# A helical minibinder against type II secretion system protein H

The target is type II secretion system protein H from Planctomycetota: MILGIAAAMAVPMFSGAADMQVRSAANRIAADIDYAKGLAITHQQSYSLVFSGDSYTIQKADGTSVPNPLTGAISFVVNFSTDSRLSQVSIDSADFDPDSSDTITFDYLGSPYSGETTAPGNSLNSGQITLEAGSFSLTVDVEPVTGYVTIEDTP

The starting binder has 86 residues: SDDDDEKLEELRQHKYHYKVVVNDLMLFIQQSKGDDEKLKEDKEIISKEIKELLKFIDDDDVNDIKDIRKKTNELLDKGKKLLEQQ

This is the structural model for those sequences.
């Protein structure tokens, strides 16, 4: 009786940490997408987020480094595997259509594109980043045209 | 129901962000310079189309985000072509 009760209570506490981490990571990505969009509008040039592994980078669309204003780093890199607050989080997929790119780019009006190219044929028609931590999963959705970011439980 | 309320709020949020995009396009068109009479005429035409789209988005009976998305994207493409002619 007592051992079983303690085990049941412990399980929710461990799940809560992973749940908190995946929610924090999703909110971090949403904020960084908005930041990249704001950079593109403010500087009147194209900025990208490039996803790779459990990491992403904000850079100019031509690949030029963008500094991280919070850390002072020369490159704006977010790596969940090396962040002790988010180390349980993995990026299951980052998928921007057309062409299933791992890159989203914002142009001078804040319009989203799949890949680095801001031509009409690359206008975003779907954008999803799926995150996992333990048994929890969240999907970050990017709306075509507006770049509006929403977070949902993964289907 | 709770699901219906969530869908309505999501619709309002999408409409808000589409209006922001369309209003930003209007501002960029208004602030752009052009001496050419054809370009000035084209800017007047697109400004009217922008205002019509804003009214369309504001209509409480308009519930199809895919339709708003298509109309907004077409207008953005037209507006960007005009802005790039400067």
């Amino acid at each position: 009786m007592i051992l079983g009760i303690a085990a049941a209570m412990a399980v929710p506490m461990f799940s809560g940490a992973a749940d908190m981490q995946v929610r924090s990571a999703a909110n971090r990505i949403a904020a960084d997408i908005d930041y990249a969009k704001g950079l593109a509008i403010t500087h009147q040039q194209s900025y990208s987020l490039v996803f790779s592994g459990d990491s992403y980078t904000i850079q100019k669309a031509d690949g030029t480094s963008v500094p991280n204003p919070l850390t002072g780093a020369i490159s704006f890199v977010v790596n969940f595997s090396t962040d002790s607050r988010l180390s349980q989080v993995s990026i299951d997929s980052a998928d921007f259509d057309p062409d299933s790119s791992d890159t989203i780019t914002f142009d001078y009006l804040g319009s989203p594109y799949s890949g680095e190219t801001t031509a009409p044929g690359n206008s975003l028609n779907s954008g999803q980043i799926t995150l996992e931590a333990g048994s929890f999963s969240l999907t970050v959705d990017v709306e075509p045209v507006t770049g509006y970011v929403t977070i949902e439980d993964t289907p | 129901s709770d699901d219906d309320d969530e869908k309505l709020e999501e619709l309002r949020q999408h409409k808000y962000h589409y209006k922001v995009v369309v209003n930003d396009l209007m501002l960029f068109i208004q602030q752009s310079k052009g001496d050419d009479e054809k370009l000035k005429e084209d800017k007047e035409i697109i400004s009217k189309e922008i205002k019509e789209l804003l009214k369309f988005i504001d209509d409480d009976d308009v519930n199809d985000i895919k339709d708003i998305r298509k109309k907004t994207n077409e207008l953005l493409d037209k507006g960007k072509k005009l802005l790039e002619q400067q």

The binder presents helices 1 and 3 to a site built largely from the target's strands and loops. On one side, target Glu143, Pro144, Val145, Thr146 and Tyr148 meet the early part of helix 1 and the middle of helix 3. On the other, target Asp107, Leu109, Ser111 and Tyr113 surround binder Lys80, with target Gln44 against binder Phe28. All structures and binding outcomes here are computed predictions, and none comes from an assay.

Each round mutates the best design so far and is judged against it. Mutations are always in the binder, and residues numbered above 100 always belong to the target.

## The charged side chains of helix 3

Round 1 is Lys80Asn + Leu83Ile. Lys80 forms a salt bridge with Asp107, packs against Leu109 and hydrogen-bonds to Ser111 and Tyr113, while Leu83 only grazes Tyr108 and Leu109. The pair appears to compromise predicted binding severely. No reliable pose emerges. Asparagine has neither the reach nor the charge of lysine, which makes it the likelier cause, though the two mutations are not separated.

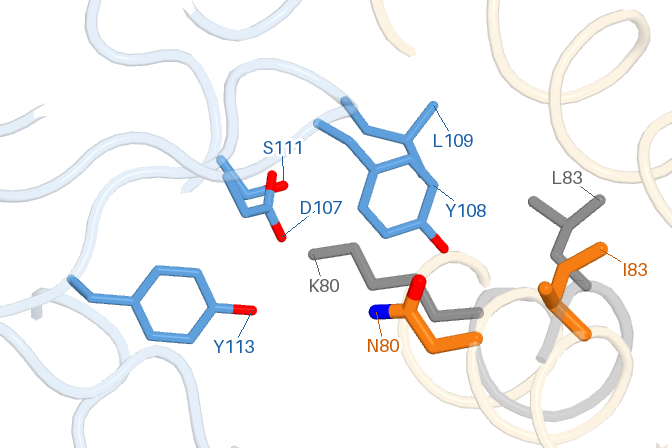
Lys80Asn + Leu83Ile laid onto the earlier pose near target Asp107, Leu109, Ser111 and Tyr113, with old side chains gray, new ones orange and target residues blue. In every panel, a dashed line is a polar contact in that particular model; only those that persist from model to model count as bonds in the text.

Round 2, Arg69Ile, replaces an arginine that pairs with Glu143 and lies against Pro144 and Val145. The predicted bond with the target is far weaker, and the binder cannot be placed with confidence. Isoleucine offers a greasy surface but no partner for the carboxylate, so the salt bridge probably matters.

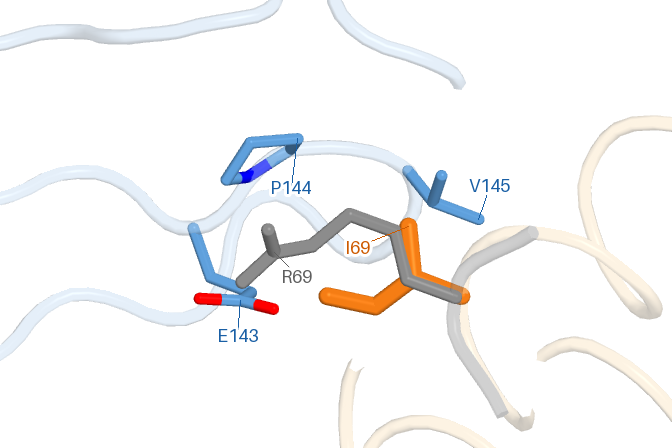
Arg69Ile laid onto the earlier pose beside target Glu143, Pro144 and Val145.

Round 3, Lys66Glu, reverses the charge of a residue with no consistent target contact. Predicted engagement fades sharply, again without a trustworthy pose. Direct contacts do not explain this. An acid one turn from Arg69 might distract that arginine or repel Glu143, but that is conjecture.

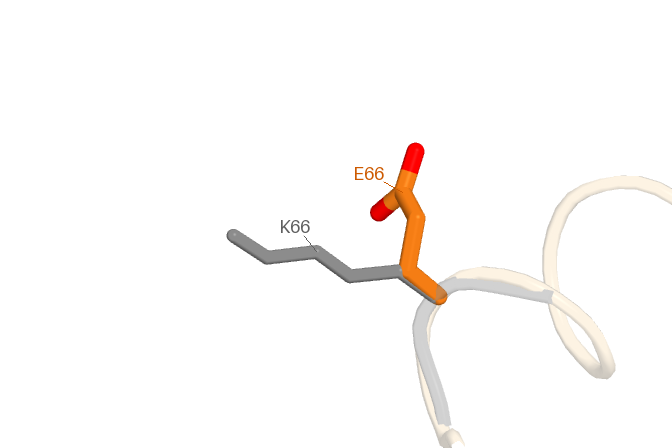
Lys66Glu laid onto the earlier pose, with no target residue near enough to draw.

## Aromatic contacts and the surface around Leu109

Round 4 is Tyr18Leu + Phe28Arg. Tyr18 hydrogen-bonds to Glu143 and the Pro144 backbone and packs along Glu143, Val145 and Thr146; Phe28 rests on target Gln44 and Leu109. The pair is expected to weaken the complex greatly. No dependable pose is found. Leucine cannot make the tyrosine's hydrogen bonds, and arginine puts a charge where a ring met a leucine, so either could be responsible.

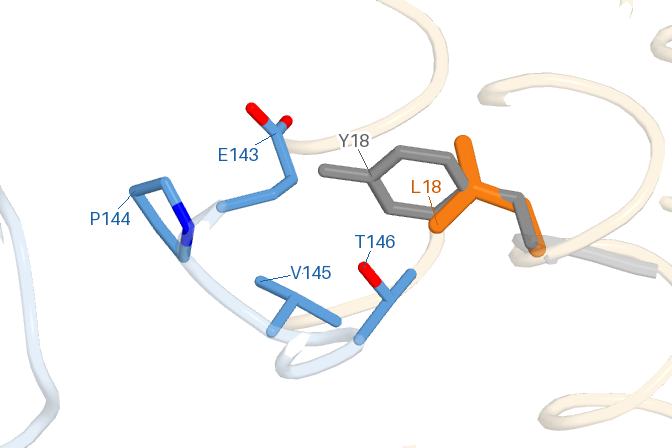
Tyr18Leu laid onto the earlier pose beside target Glu143, Pro144, Val145 and Thr146.

Round 5, Leu76Phe, enlarges a residue that just brushes Leu109, Ser111 and Val145. Modelled binding is greatly reduced. The pose shifts, and the phenylalanine finds no stable contact. Binder Leu83 now reaches Leu109, but Gln13 and His14 leave Tyr148, and His14 also leaves Glu143. The ring seems to displace the binder instead of filling a gap.

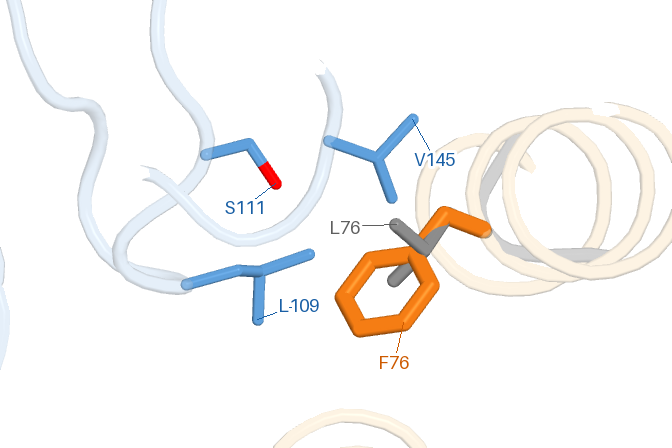
Leu76Phe with target Leu109, Ser111 and Val145.

Round 6, Lys80Arg, changes the lysine held among Asp107, Leu109, Ser111 and Tyr113. The variant shows improved predicted binding and becomes the best design so far. Arginine keeps all those partners, while binder Phe28 moves from target Gln44 to Ile41. The contacts do not obviously explain the gain, though a broad guanidinium group may satisfy an acid and neighbouring hydroxyls more easily than an amine does.

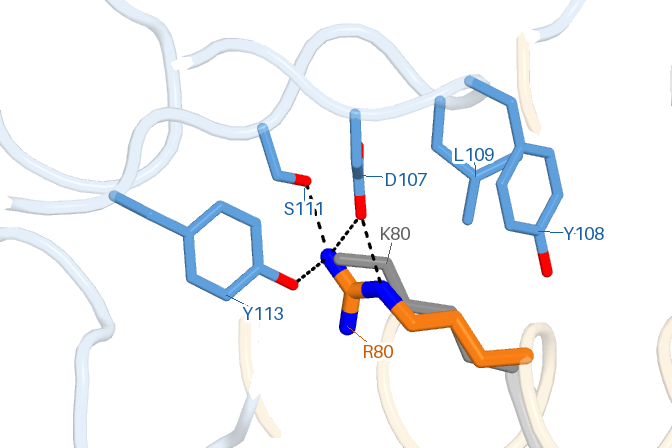
Lys80Arg with target Asp107, Leu109, Ser111 and Tyr113.

## Along the Val145 loop and helix 1

Round 7, Gln13Lys, alters a side chain lying on Tyr148. It appears neutral for predicted binding and is not kept. Lysine makes the same contact, suggesting that the ring mainly sees the methylene groups the two residues share.

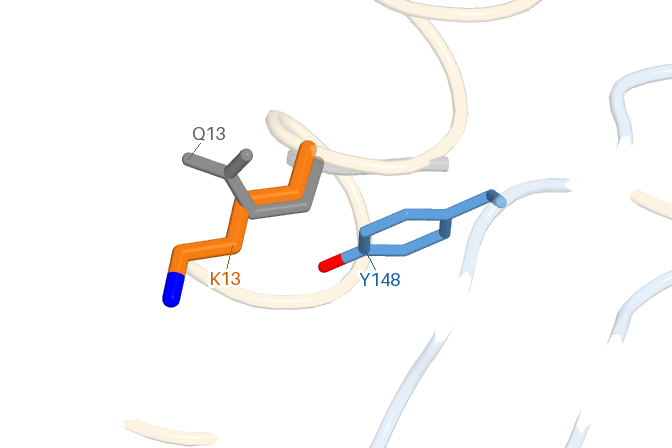
Gln13Lys against target Tyr148.

Round 8, Asn73Phe, replaces an asparagine touching Val145. The predicted bond is about as strong as in the best design so far, so Asn73 stays. The ring keeps Val145 and adds Ser123, and binder Arg80 picks up Tyr108. This position evidently has room, but the added contact brings no clear benefit.

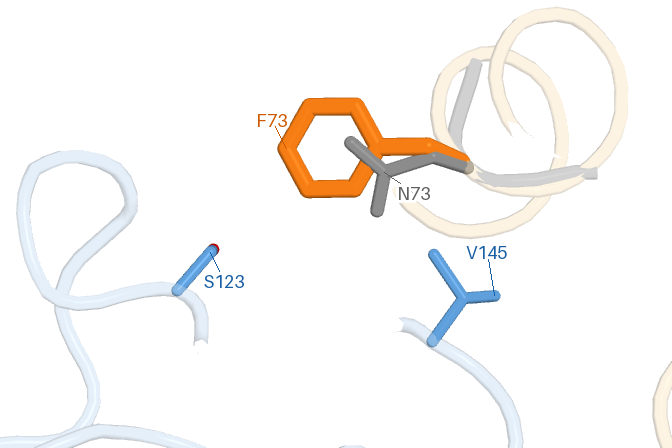
Asn73Phe with target Ser123 and Val145.

Round 9 is Val21Leu + Phe28His. Val21 sits on Thr146, and Phe28 on target Ile41 and Leu109. Predicted engagement fades. The binder takes a different pose, with Leu21 on target Asp34, Tyr35 and Gly38, and His28 on target Thr42 and His43. Extra bulk at 21 or a more polar ring at 28 could each unsettle the original fit.

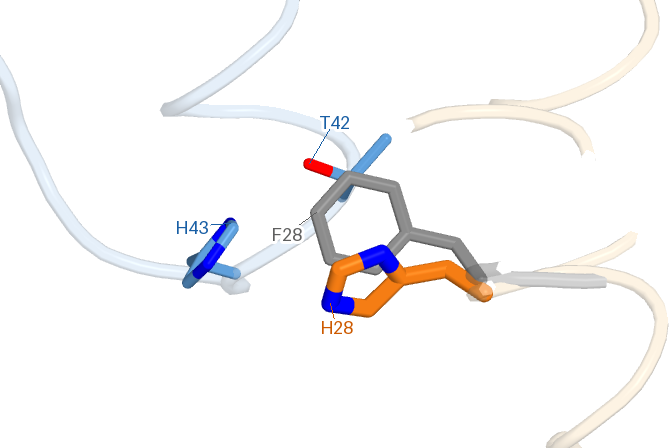
Phe28His near target Thr42 and His43, with the old binder laid onto the new pose.

Round 10, His17Gly, removes a side chain that packs against Thr146 and Tyr148. It is expected to weaken the complex substantially. Glycine scarcely reaches Thr146, and binder Arg80 loses its hydrogen bond to Ser111. Binder Gln13 and Tyr18 pick up hydrogen bonds, but these do not compensate. Lost packing and glycine's poor helix propensity probably both contribute.

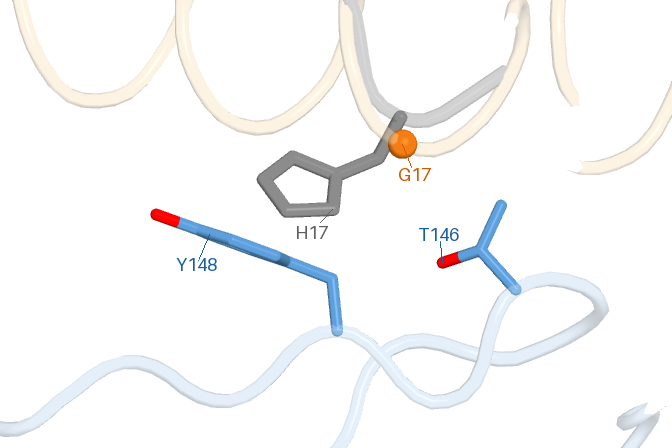
His17Gly with target Thr146 and Tyr148.

Round 11 is His17Gln + Asp24Arg, combining that same histidine with an aspartate that has no steady target contact. Modelled binding is enhanced, and this becomes the best design so far. Gln17 preserves the packing on Thr146 and Tyr148. Arg24 lies across target Ile41 and Leu109 and hydrogen-bonds to the Leu109 backbone. Nearby in the binder, Leu25 gains Leu109, Phe28 trades target Ile41 for Gln44 and Tyr108, and Val21 leaves Thr146. Arginine's long stem and polar tip suit a hydrophobic patch beside exposed backbone, although the gain belongs to the pair.

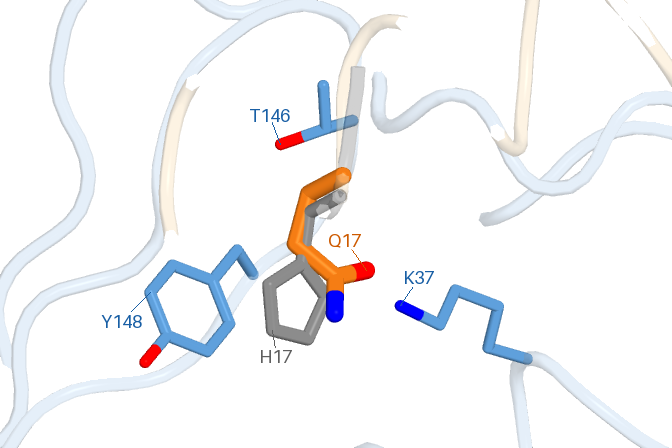
His17Gln with target Lys37, Thr146 and Tyr148.

## Where helices 1 and 3 flank Leu109

Round 12, Ser47Lys + Asp77Gln, changes residues on helices 2 and 3, neither in regular contact with the target. Predicted binding is essentially unchanged, and neither mutation is kept. Lys47 stays clear of the target and Gln77 merely skims Pro120, which fits the lack of effect.

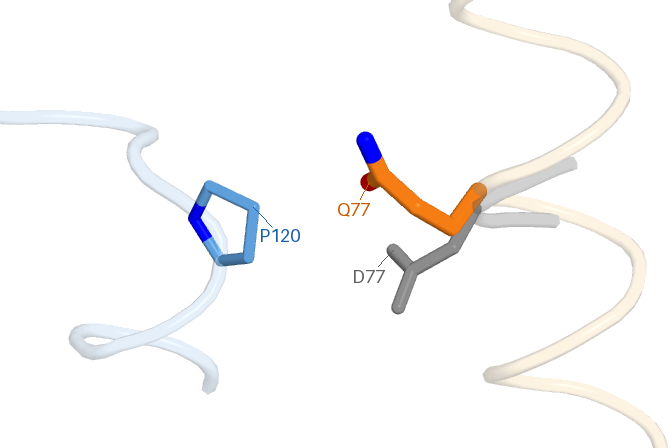
Asp77Gln near target Pro120.

Round 13 is Arg69Met + Arg80Phe. Arg69 bridges to Glu143 and packs on Pro144 and Val145; Arg80 bridges to Asp107 and contacts Leu109 and Tyr113. The pair appears to compromise predicted binding badly, leaving no credible pose. Both acids lose their partners, and hydrophobic bulk is apparently no substitute, though the share of each mutation is unknown.

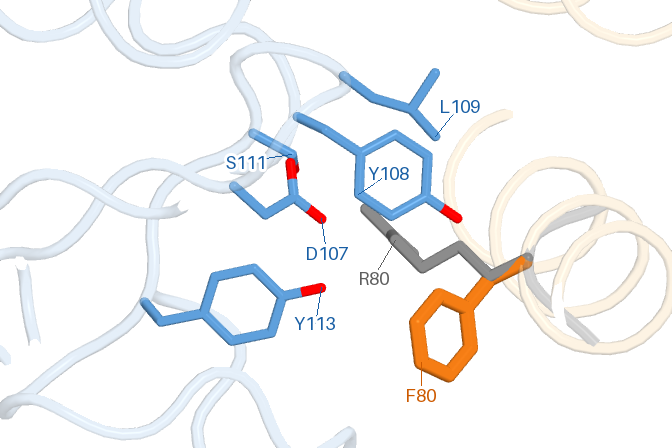
Arg80Phe laid onto the earlier pose among target Asp107, Tyr108, Leu109, Ser111 and Tyr113.

Round 14, Arg24Gly, removes the side chain spanning target Ile41 and Leu109 and bonding to the Leu109 backbone. The predicted bond is much weaker. Gly24 makes no lasting contact, and binder Glu84 loses a hydrogen bond to Tyr108, although Val21 regains Thr146. This supports a real role for Arg24, with the caveat that glycine may also loosen the helix.

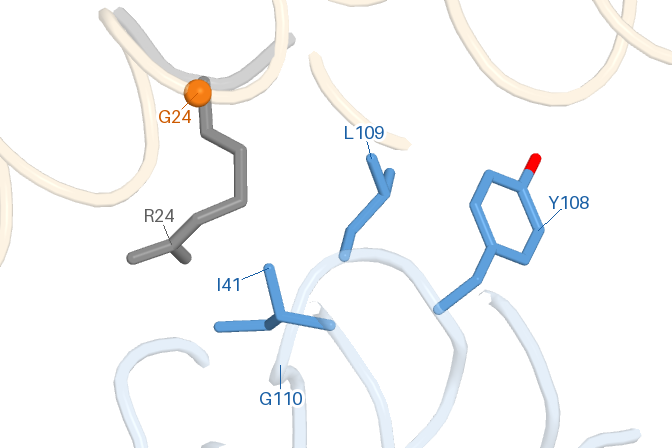
Arg24Gly with target Ile41, Tyr108, Leu109 and Gly110.

Round 15 is Leu76Tyr + Glu84Ala. Leu76 lightly touches Leu109, Ser111 and Val145, and Glu84 hydrogen-bonds to Tyr108. Engagement likely fades in the model. Tyr76 packs on Leu109, while Ala84 has no steady partner. Binder Val21 regains Thr146, but Arg24 and Leu25 lose their packing on Leu109 and Phe28 leaves Tyr108. The tyrosine may be competing with helix 1 for the same surface.

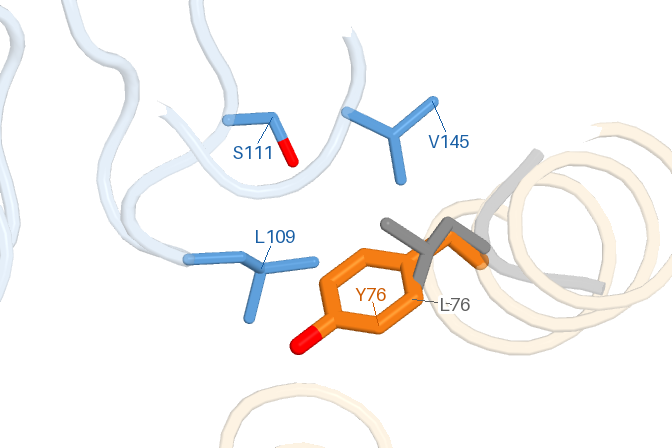
Leu76Tyr, from the variant with Glu84Ala, beside target Leu109, Ser111 and Val145.

Round 16 makes Leu76Tyr alone, at that same loosely contacting leucine. It is expected to weaken the complex. Tyr76 again takes Leu109, binder Leu25 loses it, and Val21 returns to Thr146. The tyrosine is thus enough to cause a predicted loss, leaving the value of Glu84 unsettled.

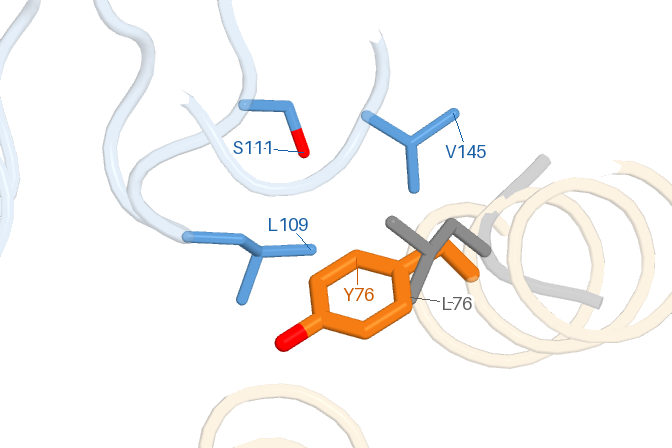
Leu76Tyr alone beside target Leu109, Ser111 and Val145.

Round 17, Leu76Tyr + Asp77Gln, changes that leucine together with its neighbour, which has no steady target contact. Modelled binding is about unaltered, and the pair is not kept. Tyr76 now packs on Asp107, Leu109 and Ser111 and hydrogen-bonds to Asp107 and the Ser111 backbone. Gln77 bonds to Tyr113 and Ser123 and touches Pro120. Binder Arg80 gains Tyr108 and the Thr118 backbone, and Val21 regains Thr146, but Leu25 loses Leu109, Phe28 loses Tyr108 and Arg69 loses Val145. Glutamine seems to offset the tyrosine's cost, perhaps by favoring an arrangement that satisfies its hydroxyl.

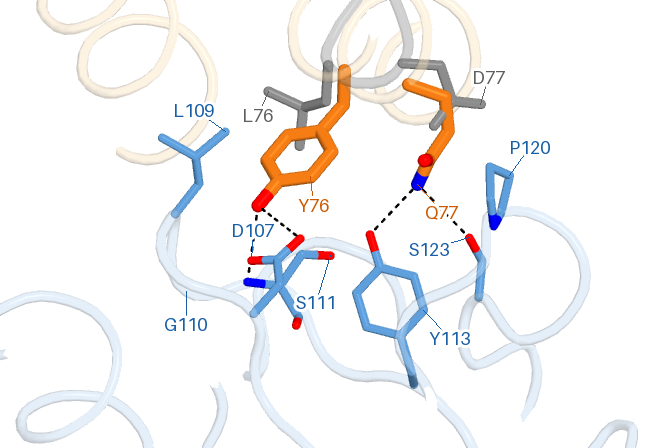
Leu76Tyr + Asp77Gln with target Asp107, Leu109, Ser111, Tyr113, Pro120 and Ser123.

## The interface as a whole

The best design overall comes from round 11 and carries His17Gln + Asp24Arg + Lys80Arg. Its interface is modelled with confidence, and it is predicted to bind far better than the start.

Its sequence is: SDDDDEKLEELRQHKYQYKVVVNRLMLFIQQSKGDDEKLKEDKEIISKEIKELLKFIDDDDVNDIKDIRKKTNELLDKGRKLLEQQ

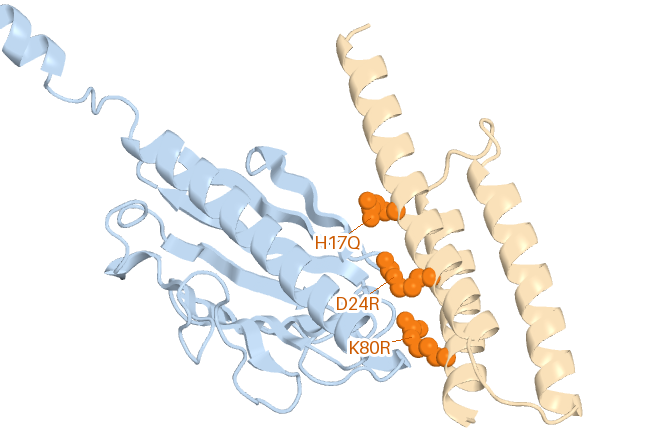
The final complex, with the target pale blue, the binder pale orange and the side chains that differ from the start as orange spheres.

The predictions favor a long, positively charged binder side chain at each of the target's two acids: Arg69 for Glu143, and arginine in preference to lysine at 80 for Asp107. Between the helices, they favor covering target Leu109 with Arg24, Leu25 and Phe28, with Arg24 also reaching target Ile41 and the Leu109 backbone. Position 17 wants a side chain long enough to lie on Thr146 and Tyr148, as histidine and glutamine do. Tyr18 supplies both packing and hydrogen bonds to the Glu143 to Thr146 stretch, though it and Phe28 are only tested alongside other mutations.

The predictions disfavor uncharged replacements at 69 or 80, glycine at 17 or 24, and glutamate at 66 despite its lack of contacts. Leucine suits position 76, where an aromatic ring is costly alone and only breaks even as tyrosine beside Gln77. Positions 13, 47, 73 and 77 tolerate the substitutions tried, but added contacts there bring no predicted gain over the best design.